Researcher: The target is the ribosomal silencing factor RsfS from Gammaproteobacteria: MTKLLTAAELKDLALASIEELKAQDITVLDVRGKASFTDFMIVASGTSDRHLKAMSNQIHIDAKAAGNPPLSTEGEDTRNWILVDLGDVIVHLMRPEVREMYEIEKLWRIGGNMRTSNHSA

The starting nanobody, numbered sequentially, is: QVQLVESGGGLVQAGGSLRLSCAASGFTIIFFNMYWYRQAPGKEREWVAAISFLDSSTEYADSVKGRFTISRDNAKNTVYLQMNSLKPEDTAVYYCYVFFGGSYWGQGTQVTVSA

Predicted structure:
Amino acid sequence: MTKLLTAAELKDLALASIEELKAQDITVLDVRGKASFTDFMIVASGTSDRHLKAMSNQIHIDAKAAGNPPLSTEGEDTRNWILVDLGDVIVHLMRPEVREMYEIEKLWRIGGNMRTSNHSA
Amino acid sequence: QVQLVESGGGLVQAGGSLRLSCAASGFTIIFFNMYWYRQAPGKEREWVAAISFLDSSTEYADSVKGRFTISRDNAKNTVYLQMNSLKPEDTAVYYCYVFFGGSYWGQGTQVTVSA
């Protein structure tokens, strides 16, 4: 893996990519010192599965052009949550309803009580 | 596709130890919170342990705190539950769980603790 950008520069590049495509409700988390696998997390909402995919594609194009092609992309088949792994930056692109559940799960884990789920297999 | 497969269950005497494994495929576990649940006969499924993707911090149900340890091996894409000082009330089917756009459960592994 060859990297030309600092983590902060890569974060700004990913932000610009999704802002160009009008990503909604963008949140940036600085996780340096908290997570071992990345430095920044970006969470953003999209209006449709096509919007999520378009933003993911734009990140791929821009990151590759900057010499930092994505390491992986996960969740495209879900149509509601795409994860783009840029190494120093992880980008979560989500439909609003999935993002709500993700924020609840994250809040439970970090600062809240765990609760029993009624989810069934 | 997201898939979770538990293993390592069995019969063990009270006071003994077991290590459960949850092999994950179709996603990369380091990016997600991972959970263990259990269900005893005639009871509702209950949360046992969780490991945070963010800082690898761990949480436990009061009934297992100090006896159980959740961990992960990112290279093997596998989550573990080390169970020590087992009690008959720990007898249950143990399930691995993740949320990634939907809820995903493994098929479970049986743990039976004899007196």

Modeller: All structures and binding effects here are computed, and none has been measured.

Researcher: Do Leu54 to Ile and Asp55 to Glu, in the binder's CDR2, gain affinity?

Modeller: No, predicted affinity is about unchanged. Both old residues only graze the target. In a shifted pose, Ile54 meets target Lys34 and Trp108, and Glu55 forms a backbone hydrogen bond with Lys34, but binder Phe53 loses target Tyr102. The starting design remains the reference.

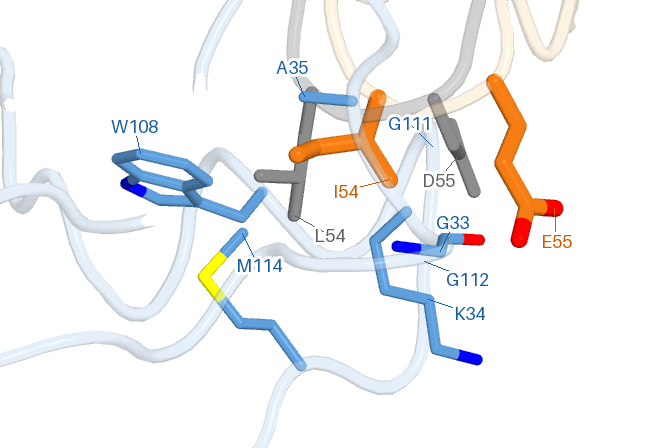
Leu54 to Ile and Asp55 to Glu near target Lys34 and Trp108, with old side chains gray, new ones orange and target residues blue. Throughout, dashed lines are the polar contacts of just the one model drawn; the description keeps to bonds found in a majority of the models.

Researcher: Would Phe31 to Pro, Leu54 to Phe and Asp55 to Ala be worth keeping?

Modeller: No, predicted binding declines sharply, with no reliable pose. Phe31 in CDR1 normally covers target Phe37, Leu83, Asp85 and Ile90. Proline may fill that patch poorly and distort the loop.

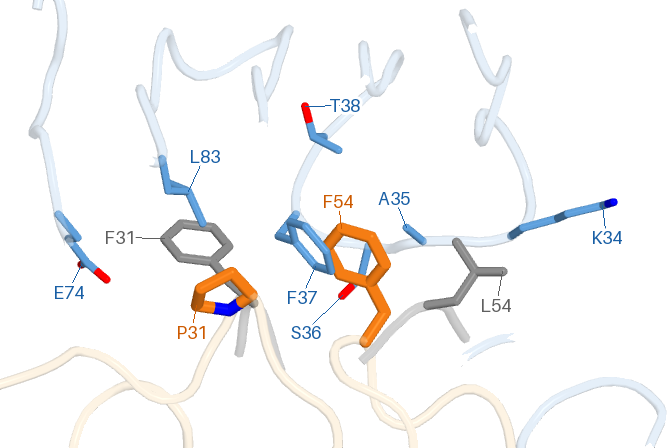
Leu54 to Phe and Phe31 to Pro, overlaid on the earlier pose near target Lys34, Phe37 and Leu83.

Researcher: Up, down or flat for Phe27 to Arg, Tyr35 to Met and Gly101 to Ala?

Modeller: Down, in the prediction, and the placement is uncertain. Methionine cannot reproduce Tyr35's hydrogen bond to target Glu105, and alanine may strain CDR3 where Gly101's backbone bonds to target Asn80.

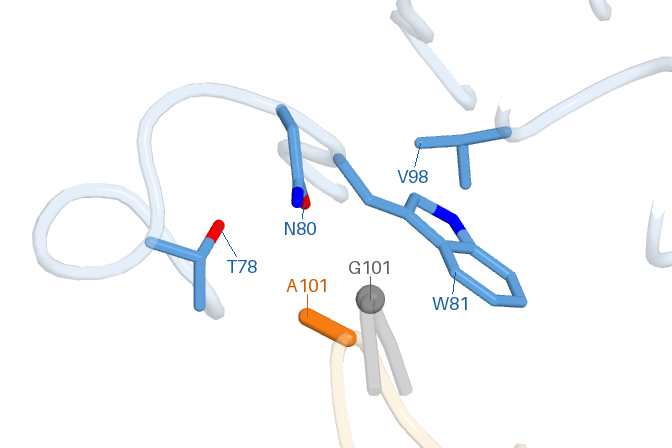
Gly101 to Ala near target Asn80 and Trp81.

Researcher: What is expected from Phe27 to His, Asn33 to Gln and Phe99 to Tyr?

Modeller: Binding is likely impaired relative to the reference, without a trustworthy pose. Phe27 and Asn33 make little contact, but Phe99 in CDR3 lies against target Trp81, Val98 and Met101, where an added hydroxyl may be unwelcome.

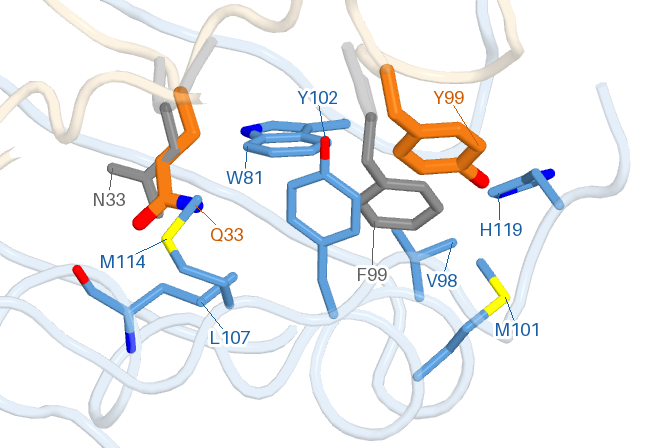
Phe99 to Tyr and Asn33 to Gln near target Trp81, Met101 and Tyr102.

Researcher: Is affinity gained with Tyr35 to Lys, Ile51 to Thr and Phe100 to Leu?

Modeller: No, predicted affinity falls steeply, and no pose is convincing. The mutant gives up Tyr35's ring against target Glu105 and Met114, and Phe100's against target Glu74, Gly75 and Trp81. The replacements may cover those surfaces less well.

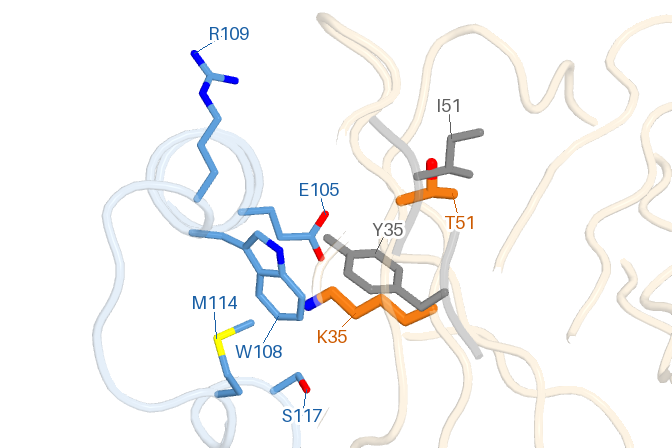
Tyr35 to Lys and Ile51 to Thr near target Glu105, Arg109 and Met114.

Researcher: If Ala50 to Asn and Gly101 to Phe were adopted, would they help?

Modeller: No, modelled binding is far weaker and the docking unresolved. Ala50 in CDR2 sits against target Arg109, and Gly101 against target Asn80. Either site may lack room for a larger residue.

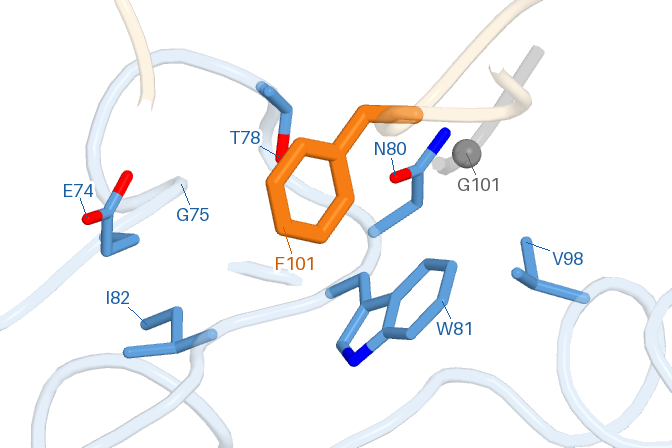
Gly101 to Phe near target Thr78, Asn80 and Trp81.

Researcher: Which way does binding go with Phe53 to Leu, Ser57 to Asp and Gly101 to Asp?

Modeller: Far down, by prediction, with no dependable pose. Phe53's ring against target Met41 and Tyr102 is gone, and the new charges fall where the binder's backbone bonds to target Arg109 and Asn80. Burying them could be costly.

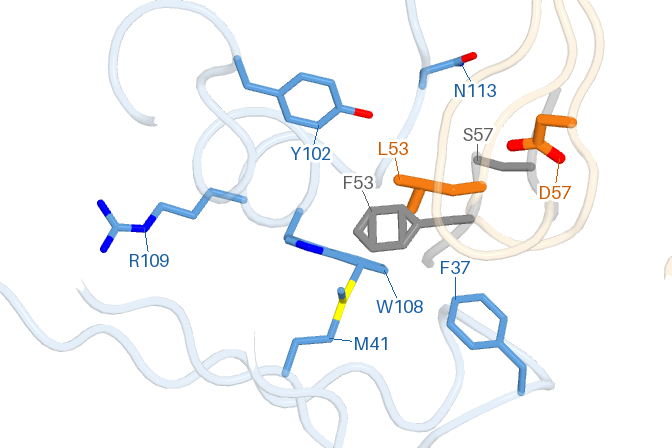
Phe53 to Leu and Ser57 to Asp near target Met41, Tyr102 and Arg109.

Researcher: Report the expected outcome of Phe31 to Gln, Ser52 to Glu and Leu54 to Tyr.

Modeller: Likely much impaired, and the binder cannot be placed reliably. Glutamine lacks a ring to lay against target Phe37 and Leu83, though enlarging the two lightly engaged CDR2 residues could also be responsible.

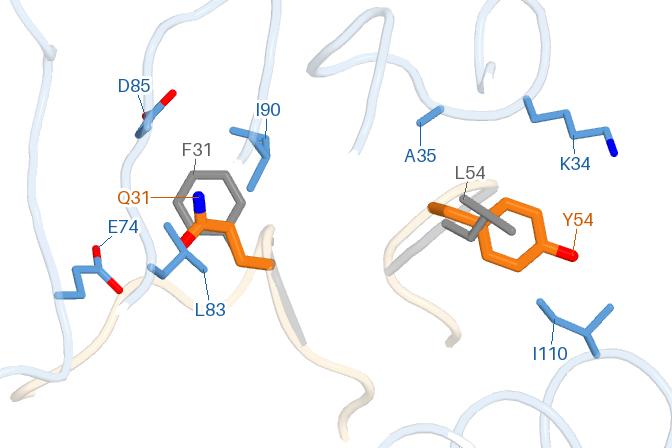
Leu54 to Tyr and Phe31 to Gln, overlaid on the earlier pose near target Lys34, Leu83 and Ile90.

Researcher: Do Thr28 to Lys, Ile30 to Arg and Ser56 to Gly raise affinity?

Modeller: No, they reduce predicted affinity. Lys28 trades threonine's hydrogen bonding to target Glu74 for a salt bridge, Arg30 still meets target Phe37, and position 56 has no steady contact. Binder Phe53 loses target Tyr102. The salt bridge may not repay these losses.

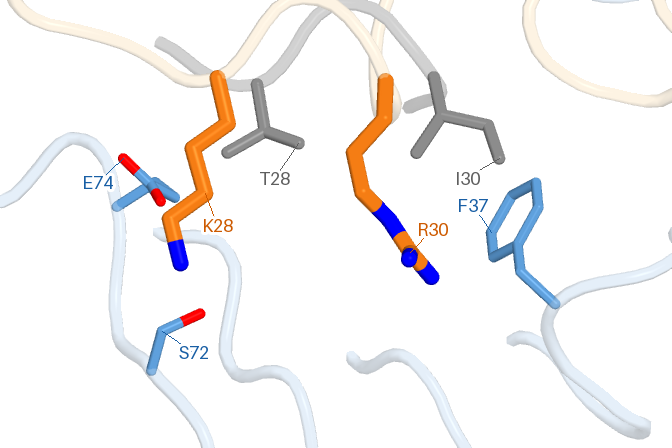
Thr28 to Lys and Ile30 to Arg near target Glu74 and Phe37.

Researcher: Would Phe31 to His and Gly102 to Ser be worth adopting?

Modeller: Yes, predicted binding improves, and this mutant becomes the reference. His31 keeps a ring against target Phe37, Leu83 and Ile90 but leaves Asp85. Binder Ser102, like the glycine, makes no steady contact, and binder Tyr35 loses target Met114. These contacts do not explain the gain.

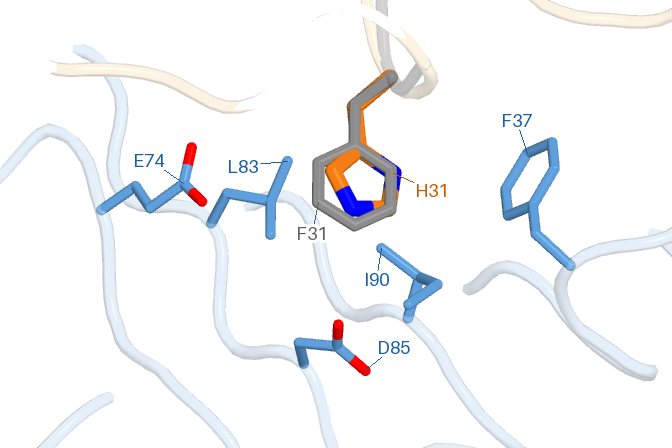
Phe31 to His near target Phe37, Leu83, Asp85 and Ile90.

Researcher: Up, down or flat for Phe53 to Leu, Leu54 to Met and Tyr97 to Gly?

Modeller: Predicted down. The pose shifts, with Leu53 keeping target Phe37 but losing Met41, and Gly97 dropping tyrosine's faint contacts. Met54 adds target Leu107, and binder His31 and Tyr35 also gain contacts, but perhaps too little to offset the missing rings.

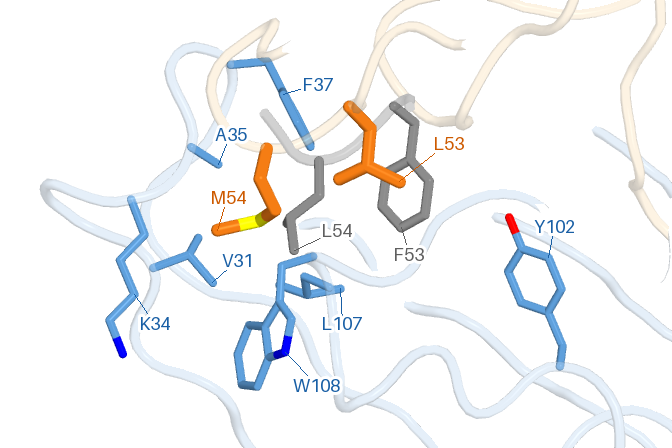
Leu54 to Met and Phe53 to Leu near target Lys34, Phe37 and Leu107.

Researcher: How should Phe27 to Asn, Phe99 to Leu and Phe100 to Thr compare with the reference?

Modeller: Binding is likely far poorer, with no credible pose. Phe99 and Phe100 both lean on target Trp81, and smaller side chains probably cannot replace that aromatic packing.

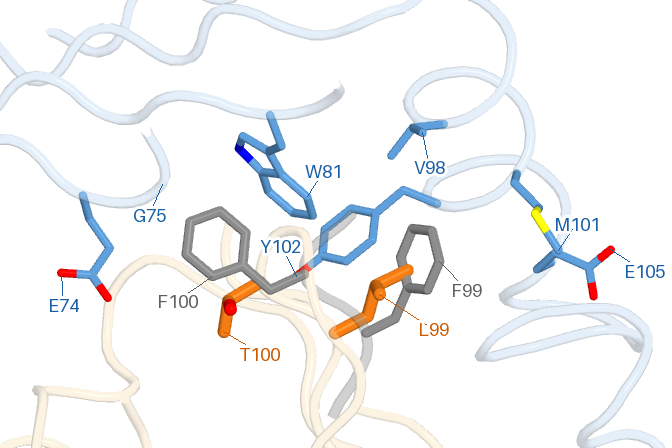
Phe99 to Leu and Phe100 to Thr near target Trp81, Val98 and Glu74.

Researcher: Are Ile30 to Glu, Phe99 to Met and Gly101 to Asn gain-of-affinity mutations?

Modeller: No, computed affinity drops heavily and the pose is undetermined. A charge replaces Ile30's hydrophobic contact with target Phe37, Phe99 loses its ring, and position 101 gains a side chain by target Asn80. Any of these could contribute.

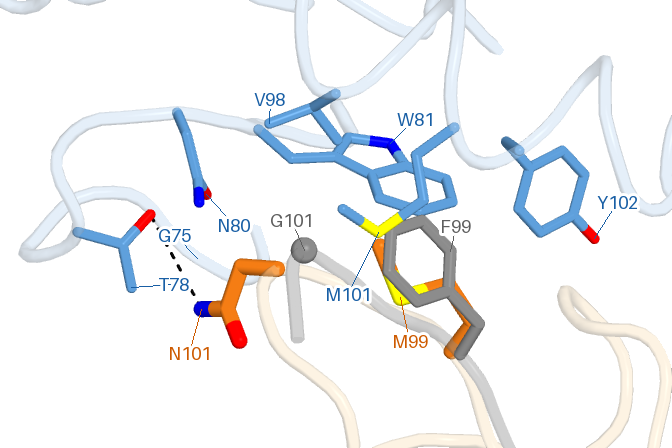
Phe99 to Met and Gly101 to Asn near target Asn80, Trp81 and Met101.

Researcher: Would Ser52 to Gly, Leu54 to Ile and Asp55 to Glu be worth keeping?

Modeller: Yes, modelled binding improves, making this the reference. Ile54 extends leucine's contact with target Lys34 to Val31 and Leu107, and Glu55 bonds to Lys34 backbone to backbone. In the shifted pose, binder Phe53 reaches target Ile104, and binder Tyr35 and Tyr37 engage target Met114. Gly52 only brushes target Ile110 but may let CDR2 settle. The other two mutations were neutral earlier, though on a different reference, so glycine's role is not isolated.

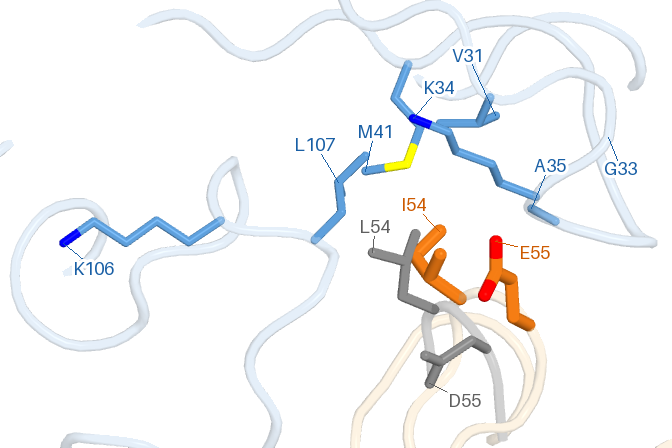
Leu54 to Ile and Asp55 to Glu near target Val31, Lys34 and Leu107.

Researcher: Which direction for Thr28 to Tyr, Phe32 to His and Ser56 to Gly?

Modeller: Up, as predicted, and all three carry forward. Tyr28 loses threonine's side-chain bond to target Glu74 but keeps the backbone one and rests against Ser72 and Glu74. His32 exchanges packing on target Trp81 and Leu83 for a hydrogen bond to Glu74, while Gly56 has no steady contact. Binder His31 leaves target Ile90 but now bonds to Glu74 and Asp85. Hydrogen-bonding rings plausibly suit this acidic patch.

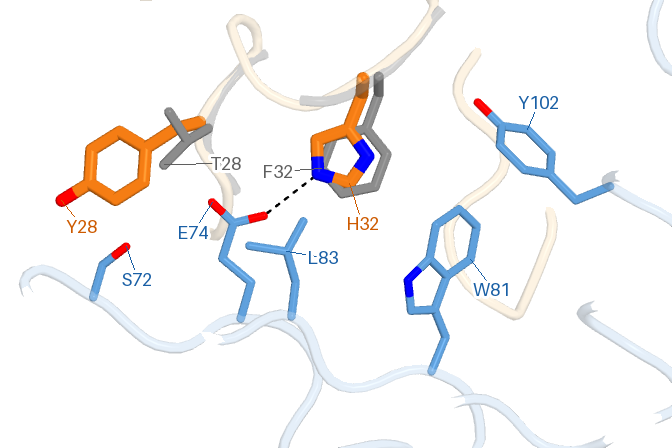
Phe32 to His and Thr28 to Tyr near target Ser72, Glu74 and Trp81.

Researcher: What is expected of Gly52 to Ala, Ile54 to Asn and Ser57 to Ala?

Modeller: Binding is likely impaired. Asn54 loses isoleucine's packing against target Lys34 and Leu107, and the alanines only skim target Arg109. As the pose moves, binder positions 33, 35 and 57 all lose target Ile110, suggesting that hydrophobic contact here matters.

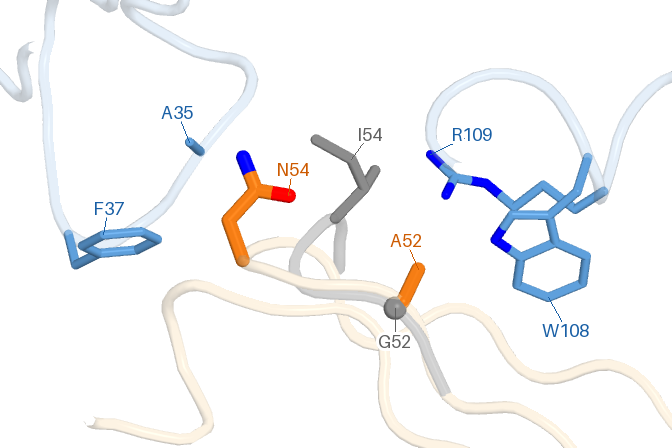
Ile54 to Asn and Gly52 to Ala near target Ala35, Phe37 and Arg109, with the old binder overlaid on the new pose.

Researcher: Do Asn33 to Thr and Gly101 to Thr improve affinity?

Modeller: No, predicted affinity is greatly reduced. Thr33 keeps target Ile110 but loses asparagine's hydrogen bond to target Tyr102. Thr101 retains the backbone bond to target Asn80 and adds Thr78, yet binder Ser57, Phe99 and Trp105 each lose a contact, perhaps because the extra bulk disturbs the fit.

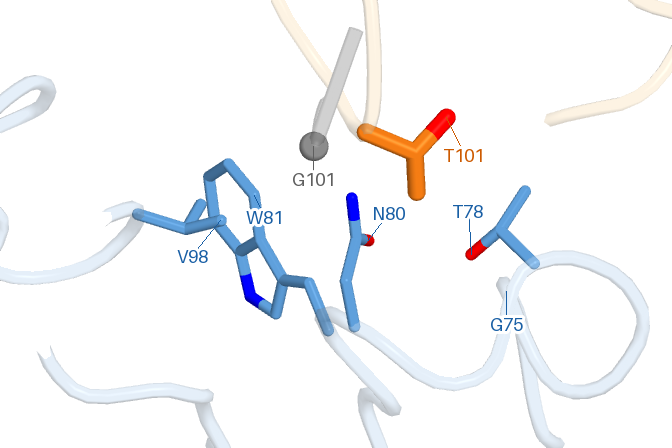
Gly101 to Thr near target Thr78, Asn80 and Trp81.

Researcher: Which design is best overall?

Modeller: The one carrying Tyr28, His31, His32, Gly52, Ile54, Glu55, Gly56 and Ser102. Its interface is confidently modelled, and its predicted binding is far better than the start's.

Its sequence is: QVQLVESGGGLVQAGGSLRLSCAASGFYIIHHNMYWYRQAPGKEREWVAAIGFIEGSTEYADSVKGRFTISRDNAKNTVYLQMNSLKPEDTAVYYCYVFFGSSYWGQGTQVTVSA

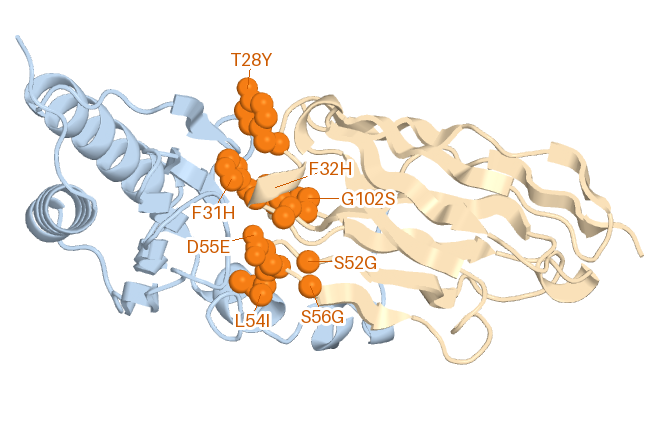
The final complex, with the target pale blue, the binder pale orange and side chains that differ from the start as orange spheres.

Researcher: What does this target want from a binder?

Modeller: The predictions favor polar rings at binder positions 28, 31 and 32, around target Glu74 and Asp85. They favor phenylalanines at 99 and 100 against target Trp81, and at 53 against target Phe37 and Met41. Binder Ile54 suits target Lys34 and Leu107, Tyr35 covers target Ile110 and Met114, and Asn33 bonds to target Tyr102. Small residues appear to suit positions 52 and 101.

They disfavor removing those rings, charging position 30 or replacing Gly101, which lost ground in every mutant that tried it. Mutations always came in groups, so each single-position preference remains an inference.